# Replacements in an antibody Fv directed at a Paracoccaceae glyoxalase

Target, glyoxalase from unclassified Paracoccaceae: MRLDHIQLAIPQDSEDTCREFWVHCLQFKEIEKPENLKLRGGAWFHKEAVEIHLGVETPFFAAKKAHPGIAVKDIHALAGHLEQQGFSVIWDTALPDRDRFFTTDPVGNRIEFLGDT

Starting Fv: VH: EVQLQESGPSLVKPSQTLSLTCSVTGDSIKLYPWSWIRKFPGNKLEYMGYIYFAGITSYHPSLKSRISITRDTSKNQHYLQLSSVTTEDTATYYCANFALYYWGEGTLVTVSA VL: DIVLTQSPATLSVTPGDSVSLSCRASQSIKFLLHWYQQKSHESPRLLIKYASELASGIPSRFSGSGSGTDFTLSINSVETEDFGMYFCQQSVGELWTFGGGTKLEIK

All structures and binding outcomes described here were predicted computationally, not measured. Numbering is sequential along each chain, and residues without a heavy-chain or light-chain label belong to the target.

## Heavy-chain p.Leu31Phe / light-chain p.Lys30Ser

Heavy-chain Leu31 (CDR-H1) grazed Gln85, Gly86 and Phe87. Light-chain Lys30 (CDR-L1) lay against Thr93, hydrogen-bonded to the Leu95 and Arg98 backbones and formed a salt bridge with Asp99.

The replacements lowered predicted affinity, and the starting design remained the incumbent. The phenylalanine reached Thr17, Glu20, Phe87 and Pro106, but the short, neutral serine lost the lysine's polar bonds, probably the costlier change.

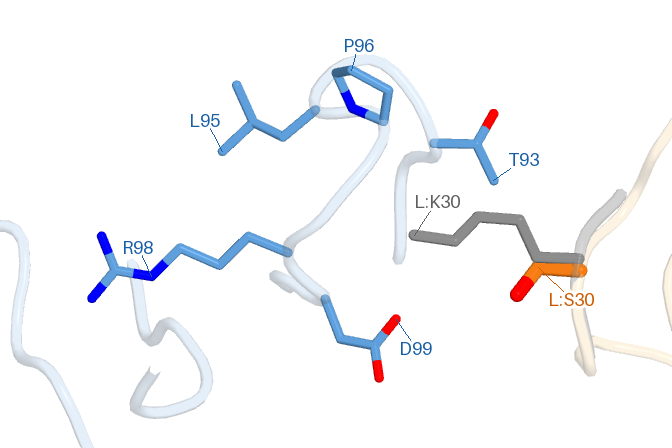
Light-chain p.Lys30Ser near Thr93 and Asp99, with the old side chain gray, the new one orange and target residues blue. Dashes in these pictures mark polar contacts in a single prediction; the text follows the consensus of the predictions, so the two can differ.

## Heavy-chain p.Ile29Pro/p.Pro33Ala

In CDR-H1, heavy-chain Ile29 had no persistent target contact, while heavy-chain Pro33 rested on Gly86 and Ser88.

The predicted consequence was a gain in binding, and both replacements were carried forward. The new proline made no stable contact, but the backbones of heavy-chain Tyr32 and Ala33 now hydrogen-bonded to that of Gly86. Alanine has the amide hydrogen that proline lacks, which may have helped the backbones pair.

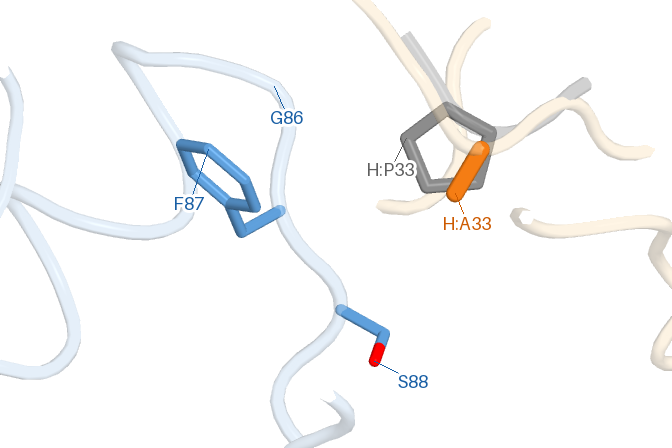
Heavy-chain p.Pro33Ala beside Gly86, Phe87 and Ser88.

## Heavy-chain p.Tyr50Asn / light-chain p.Leu32Gly/p.Tyr50Asn

Heavy-chain Tyr50 (CDR-H2) contacted Ile90. Light-chain Leu32 (CDR-L1) and Tyr50 (CDR-L2) both pressed against Trp91, the tyrosine also hydrogen-bonding to Glu83 and Trp91.

The outcome was a steep decline in predicted binding, and the candidate was discarded. It could not be placed reliably on the target, so its contacts were unknown. Removing so much nonpolar surface around Ile90 and Trp91 was a plausible cause.

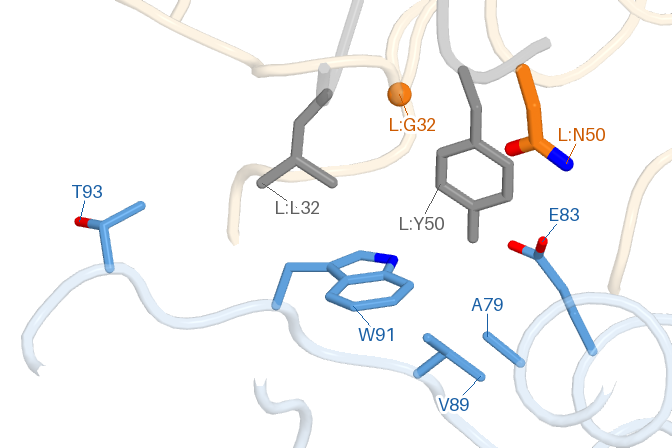
Light-chain p.Tyr50Asn/p.Leu32Gly with Glu83 and Trp91.

## Heavy-chain p.Tyr52Phe / light-chain p.Phe31Val

Heavy-chain Tyr52 (CDR-H2) touched Phe87, Ser88 and Thr104 and hydrogen-bonded to the Thr104 backbone. Light-chain Phe31 (CDR-L1) spanned His76, Trp91 and Asp99.

Swapping in this pair left a weaker predicted binder, which was set aside. The new phenylalanine lay along Thr104, Asp105 and Pro106 without a hydrogen bond, and the valine reached only His76. Uncompensated loss of packing near Trp91 may have contributed.

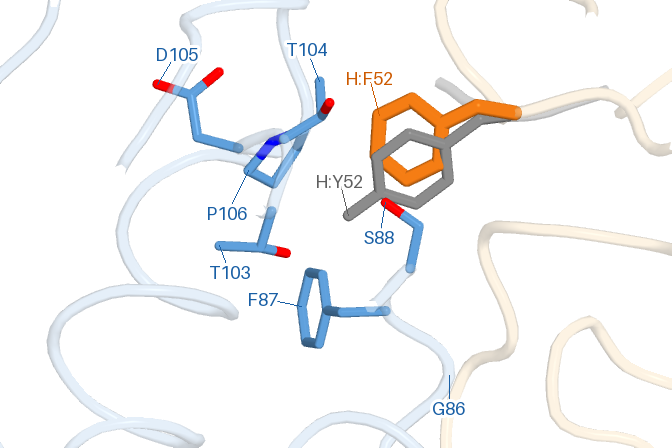
Heavy-chain p.Tyr52Phe near Thr104, Asp105 and Pro106.

## Heavy-chain p.Tyr50Thr / light-chain p.Ser91Thr

Heavy-chain Tyr50 leaned on Ile90, and light-chain Ser91 (CDR-L3) brushed Trp91.

Relative to the incumbent, the candidate weakened the modelled association and was dropped. The light-chain threonine remained marginal, while the heavy-chain threonine fell short of Ile90. Hydrogen bonds to Gly86 and Thr104 also disappeared, suggesting that the large ring had helped seat the heavy chain.

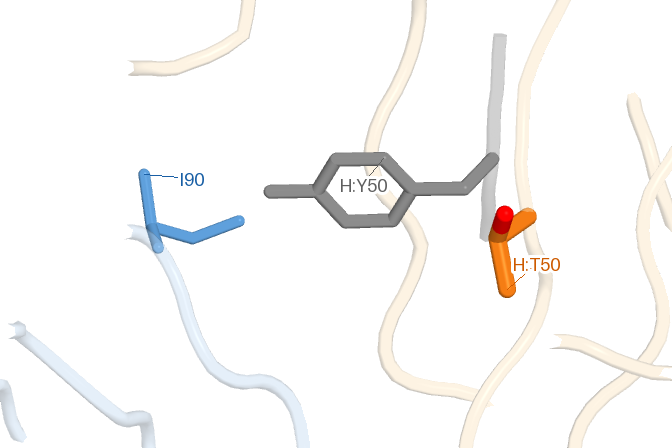
Heavy-chain p.Tyr50Thr with Ile90.

## Heavy-chain p.Leu31Phe/p.Ala54Ser

In the incumbent, heavy-chain Leu31 rested on Gly86 and heavy-chain Ala54 (CDR-H2) on Val107.

These replacements raised predicted affinity and were both retained. The phenylalanine stayed on Gly86, and the serine only skimmed Pro106 through Gly108. Nearby, heavy-chain Pro29 gained Gln85, heavy-chain Tyr32 gained Pro106 and heavy-chain Tyr52 bonded to the Asp105 backbone, although heavy-chain Ala33 lost its Gly86 bond. The benefit may therefore have come indirectly, from resettled loops.

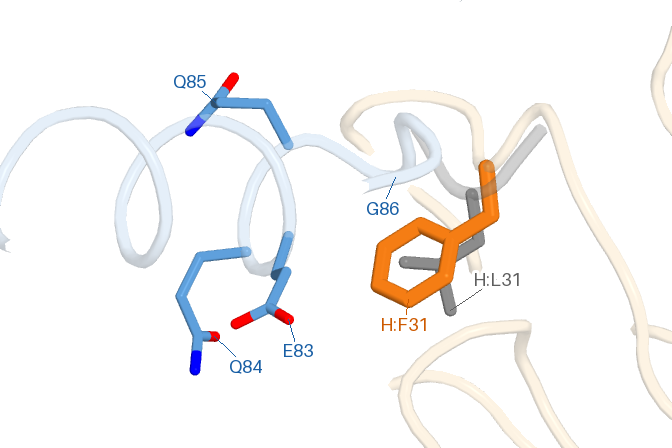
Heavy-chain p.Leu31Phe beside Gln85 and Gly86.

## Heavy-chain p.Tyr32Leu/p.Tyr102Met

Heavy-chain Tyr32 (CDR-H1) shared a backbone hydrogen bond with Gly86 and contacted Gly86, Phe87 and Pro106. Heavy-chain Tyr102 (CDR-H3) only just reached Gln84.

The result was a decline in predicted binding, and the incumbent stood. Leucine preserved most of the tyrosine's contacts, whereas methionine made no lasting ones. Heavy-chain Tyr101 shifted its hydrogen bond from the Glu83 side chain to the backbone, so a disturbed CDR-H3 was one possible cause.

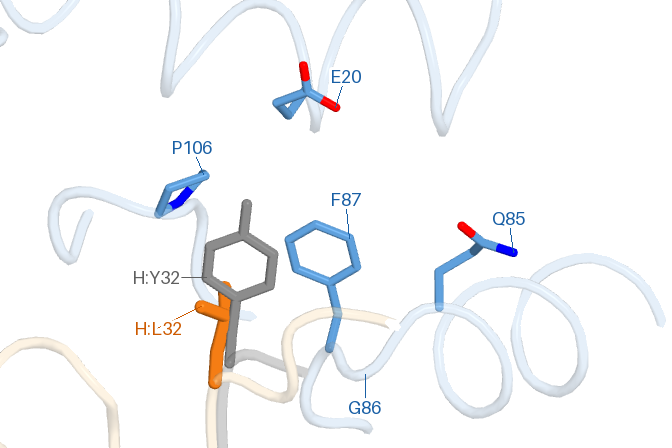
Heavy-chain p.Tyr32Leu among Gly86, Phe87 and Pro106.

## Heavy-chain p.Tyr101Asp / light-chain p.Phe31Ser

Heavy-chain Tyr101 (CDR-H3) lay against helix residues Glu83 and Gln84, hydrogen-bonding to the former. Light-chain Phe31 covered His76, Trp91 and Asp99.

The exchange yielded a weaker predicted binder and was not kept. Neither small side chain engaged the target steadily. Both aromatic contacts were thus lost with nothing in return, and aspartate may also have been repelled by Glu83.

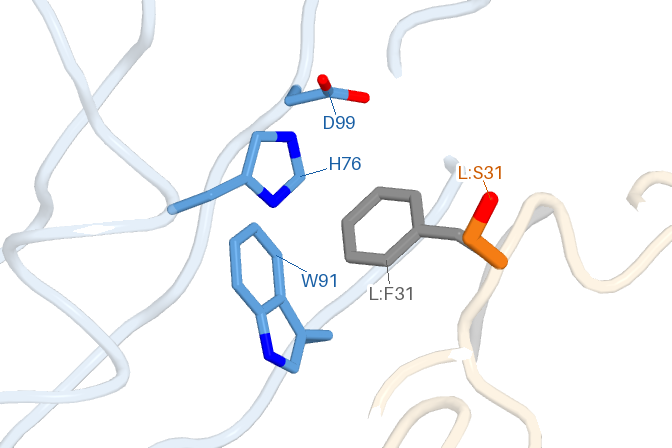
Light-chain p.Phe31Ser with His76, Trp91 and Asp99.

## Light-chain p.Leu32Phe/p.Val92Ile

Light-chain Leu32 sat against Trp91, and light-chain Val92 (CDR-L3) against Thr93.

Compared with the incumbent, the pair weakened the computed association and was rejected. Phenylalanine still met Trp91, but isoleucine only grazed Trp91 and Thr93, and light-chain Lys30 lost its bond to Leu95. The extra bulk seemed to fit this region poorly.

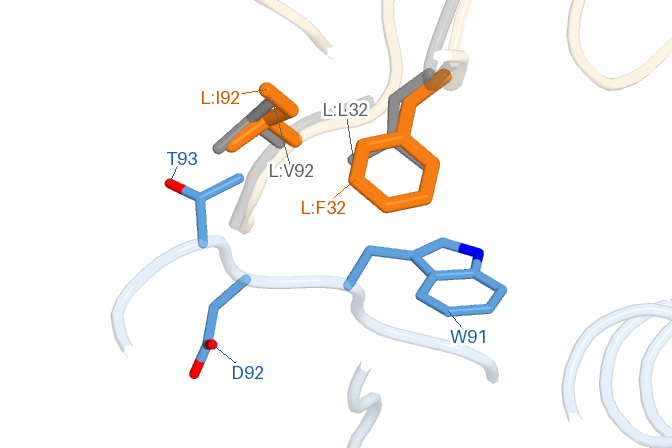
Light-chain p.Leu32Phe/p.Val92Ile beside Trp91, Asp92 and Thr93.

## Heavy-chain p.Ile56Phe / light-chain p.Tyr50Phe/p.Glu94Leu

Heavy-chain Ile56 (CDR-H2) lightly touched Thr104 and Gly108. Light-chain Tyr50 both contacted and hydrogen-bonded to Glu83 and Trp91, and light-chain Glu94 (CDR-L3) lay on Ile90.

Together the replacements lowered predicted affinity, and none was retained. Leucine kept the Ile90 contact, but the heavy-chain phenylalanine found no steady partner. The light-chain phenylalanine still met Trp91 but had no hydroxyl for hydrogen bonding, a loss that probably outweighed a new salt bridge from light-chain Lys49 to Glu83.

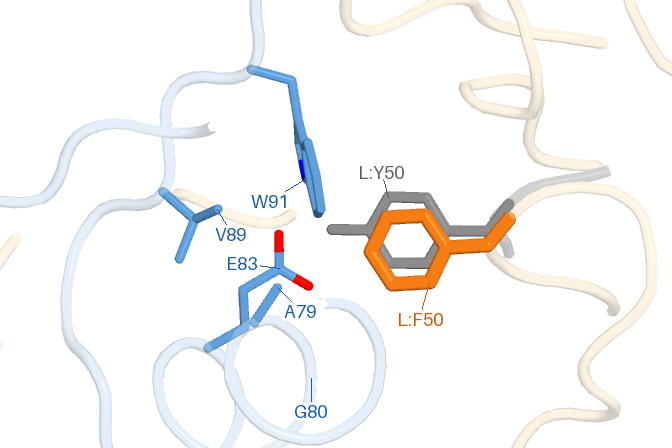
Light-chain p.Tyr50Phe near Glu83 and Trp91.

## Heavy-chain p.Ala33Glu/p.Phe98Leu / light-chain p.Lys30Arg

Heavy-chain Ala33 brushed Gly86 and Ser88, and heavy-chain Phe98 (CDR-H3) covered Ser88 and Val89. Light-chain Lys30 engaged Thr93, the Leu95 backbone and Asp99.

The predicted consequence was a large loss of binding, leaving the incumbent in place. Yet arginine kept the Asp99 salt bridge and added bonds to the nearby backbone, and glutamate bonded to the Ser88 backbone. Leucine made only glancing contact, and heavy-chain Tyr32 left Phe87 and Pro106. The added hydrogen bonds apparently could not offset poorer central packing.

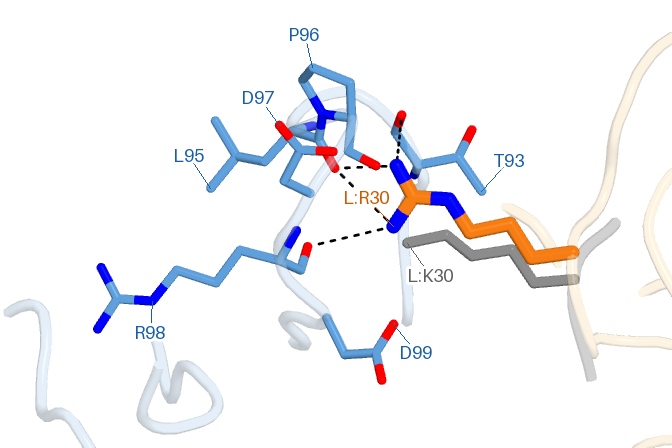
Light-chain p.Lys30Arg with Thr93 and Leu95 through Asp99.

## Heavy-chain p.Tyr52Phe/p.Phe53Ile

Heavy-chain Tyr52 contacted Ser88, Thr104 and Asp105, hydrogen-bonding to the backbones of the latter two. Its CDR-H2 neighbor, heavy-chain Phe53, skimmed Pro106.

The outcome was essentially no change in predicted binding, and the incumbent was kept. The new phenylalanine held Ser88 and Thr104 without hydrogen bonds, and isoleucine settled on Pro106. Either the hydroxyl was dispensable or new salt bridges to Glu20 and Glu83 compensated.

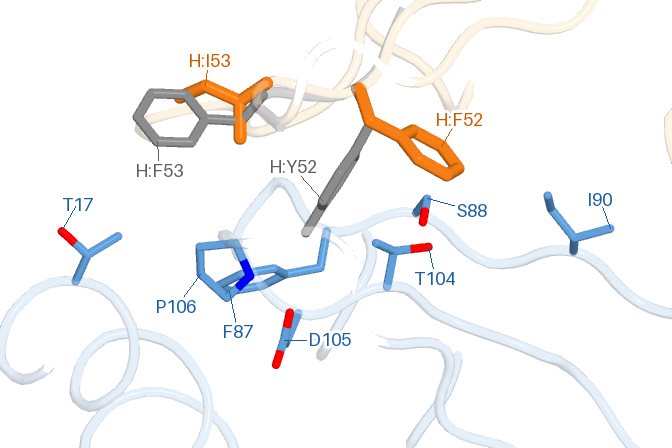
Heavy-chain p.Tyr52Phe/p.Phe53Ile near Ser88, Thr104 and Pro106.

## Heavy-chain p.Tyr32Thr / light-chain p.Tyr50Lys

Heavy-chain Tyr32 bonded to Gly86 and reached Phe87 and Pro106, while light-chain Tyr50 bridged Glu83 and Trp91.

Introducing these residues left a weaker predicted binder, which was discarded. Threonine retained only packing against Gly86. Lysine lay on Trp91 but, despite its charge, formed no salt bridge with Glu83. Loss of the light-chain tyrosine's hydrogen bonds was again a likely contributor.

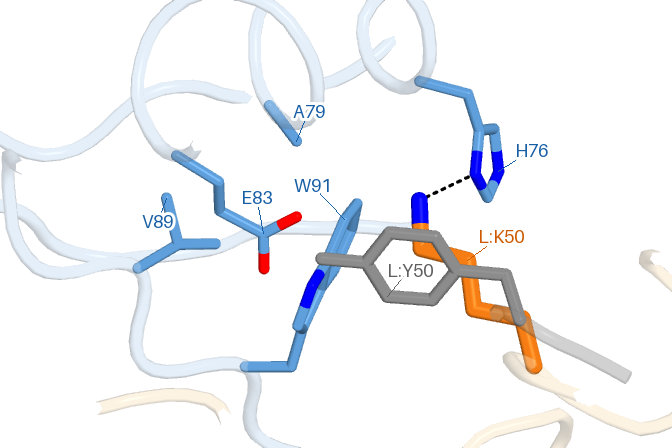
Light-chain p.Tyr50Lys with Glu83 and Trp91.

## Heavy-chain p.Tyr52Gln / light-chain p.Glu94Asp

Heavy-chain Tyr52 lay across Ser88, Thr104 and Asp105, and light-chain Glu94 rested on Ile90.

Relative to the incumbent, the candidate scarcely altered the modelled association and was not adopted. Glutamine hydrogen-bonded to Ser88 and Thr104, while the shorter aspartate hardly reached Ile90. Polar contacts thus appeared able to stand in for the ring.

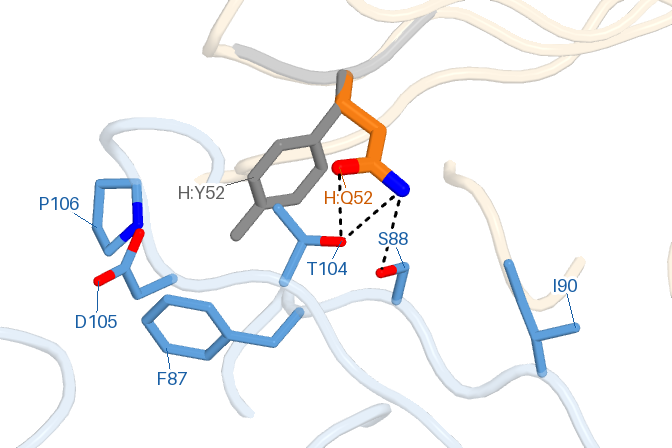
Heavy-chain p.Tyr52Gln beside Ser88 and Thr104.

## Heavy-chain p.Lys30Thr/p.Tyr52Thr / light-chain p.Phe31Asn

Heavy-chain Lys30 (CDR-H1) grazed Gln85 and Gly86, and heavy-chain Tyr52 engaged Ser88, Thr104 and Asp105. Light-chain Phe31 touched His76, Trp91 and Asp99.

The replacements left predicted affinity about the same and were not carried forward. Both threonines made only faint contact. Asparagine hydrogen-bonded to His76 and heavy-chain Ala33 regained its Gly86 bond, perhaps balancing the lost aromatic packing.

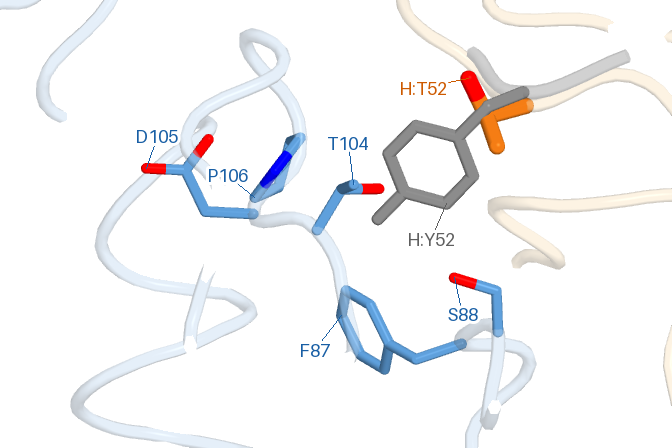
Heavy-chain p.Tyr52Thr near Ser88 and Thr104.

## Heavy-chain p.Tyr32Ala/p.Tyr52Glu/p.Phe53Tyr

Heavy-chain Tyr32 covered Gly86, Phe87 and Pro106, heavy-chain Tyr52 bonded to the Thr104 and Asp105 backbones, and heavy-chain Phe53 brushed Pro106.

The predicted consequence was a gain in binding, and the candidate became the incumbent. Alanine kept only packing against Gly86, glutamate hydrogen-bonded to Ser88 and Thr104, and the new tyrosine rested on Pro106. Heavy-chain Phe31 moved from Gly86 onto Thr17 and Glu20, possibly using room freed by the alanine. The individual contributions were not separated.

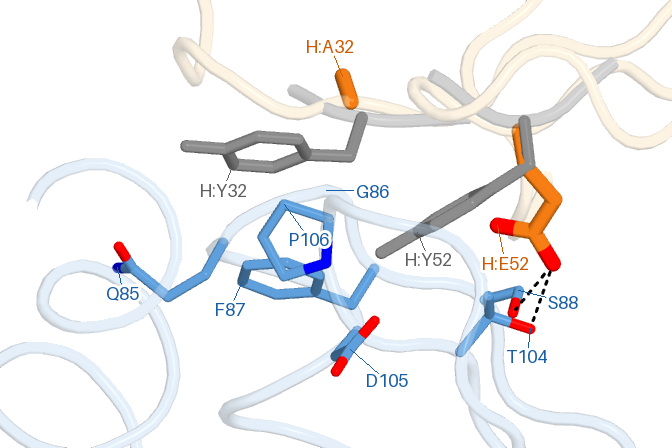
Heavy-chain p.Tyr52Glu/p.Tyr32Ala with Gly86, Ser88, Thr104 and Pro106.

## The resulting design

Best design overall: VH: EVQLQESGPSLVKPSQTLSLTCSVTGDSPKFAAWSWIRKFPGNKLEYMGYIEYSGITSYHPSLKSRISITRDTSKNQHYLQLSSVTTEDTATYYCANFALYYWGEGTLVTVSA VL: DIVLTQSPATLSVTPGDSVSLSCRASQSIKFLLHWYQQKSHESPRLLIKYASELASGIPSRFSGSGSGTDFTLSINSVETEDFGMYFCQQSVGELWTFGGGTKLEIK

This Fv carried heavy-chain p.Ile29Pro/p.Leu31Phe/p.Tyr32Ala/p.Pro33Ala/p.Tyr52Glu/p.Phe53Tyr/p.Ala54Ser and an unchanged light chain. It was predicted to bind far better than the starting design, with a confidently modelled interface.

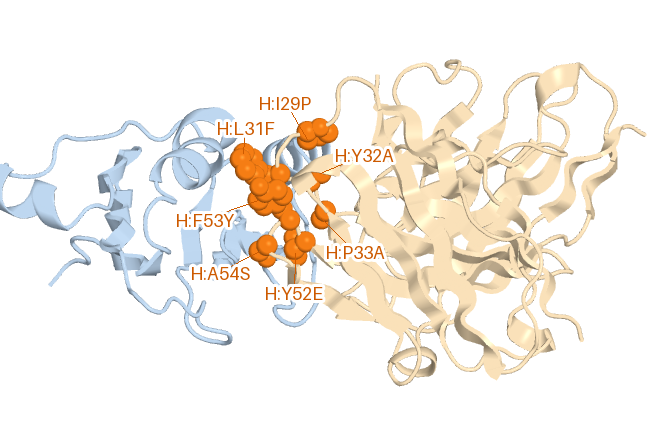
The final complex, with the target pale blue, the binder pale orange and side chains that differ from the start as orange spheres.

## What the predictions favored

The modelled interface centered on the target's Gly86 to Thr93 loop. The predictions favored backbone pairing there, by heavy-chain Ala33 with Gly86 and light-chain Gly93 with Trp91, and aromatic cover over Ser88 to Ile90 from heavy-chain Phe98 and Tyr50. Glu83 was best served by hydrogen-bonding tyrosines at light-chain 50 and heavy-chain 101, Trp91 and Thr93 by the moderately sized light-chain Leu32 and Val92, and Asp99 by a long cation at light-chain 30. Light-chain 31 suited phenylalanine, although an asparagine that bonded to His76 was tolerated.

The predicted gains came from CDR-H1 and CDR-H2. The favored combination placed a ring at heavy-chain 31, small residues at heavy-chain 32 and 33, a hydrogen-bond acceptor at the permissive heavy-chain 52, and tyrosine at heavy-chain 53 against Pro106.

The predictions argued against proline at heavy-chain 33, smaller residues at heavy-chain 50 or 98, stripping or crowding the surroundings of Trp91, and removing the tyrosine partners of Glu83. Because every candidate combined replacements, these preferences for single positions remained inferences.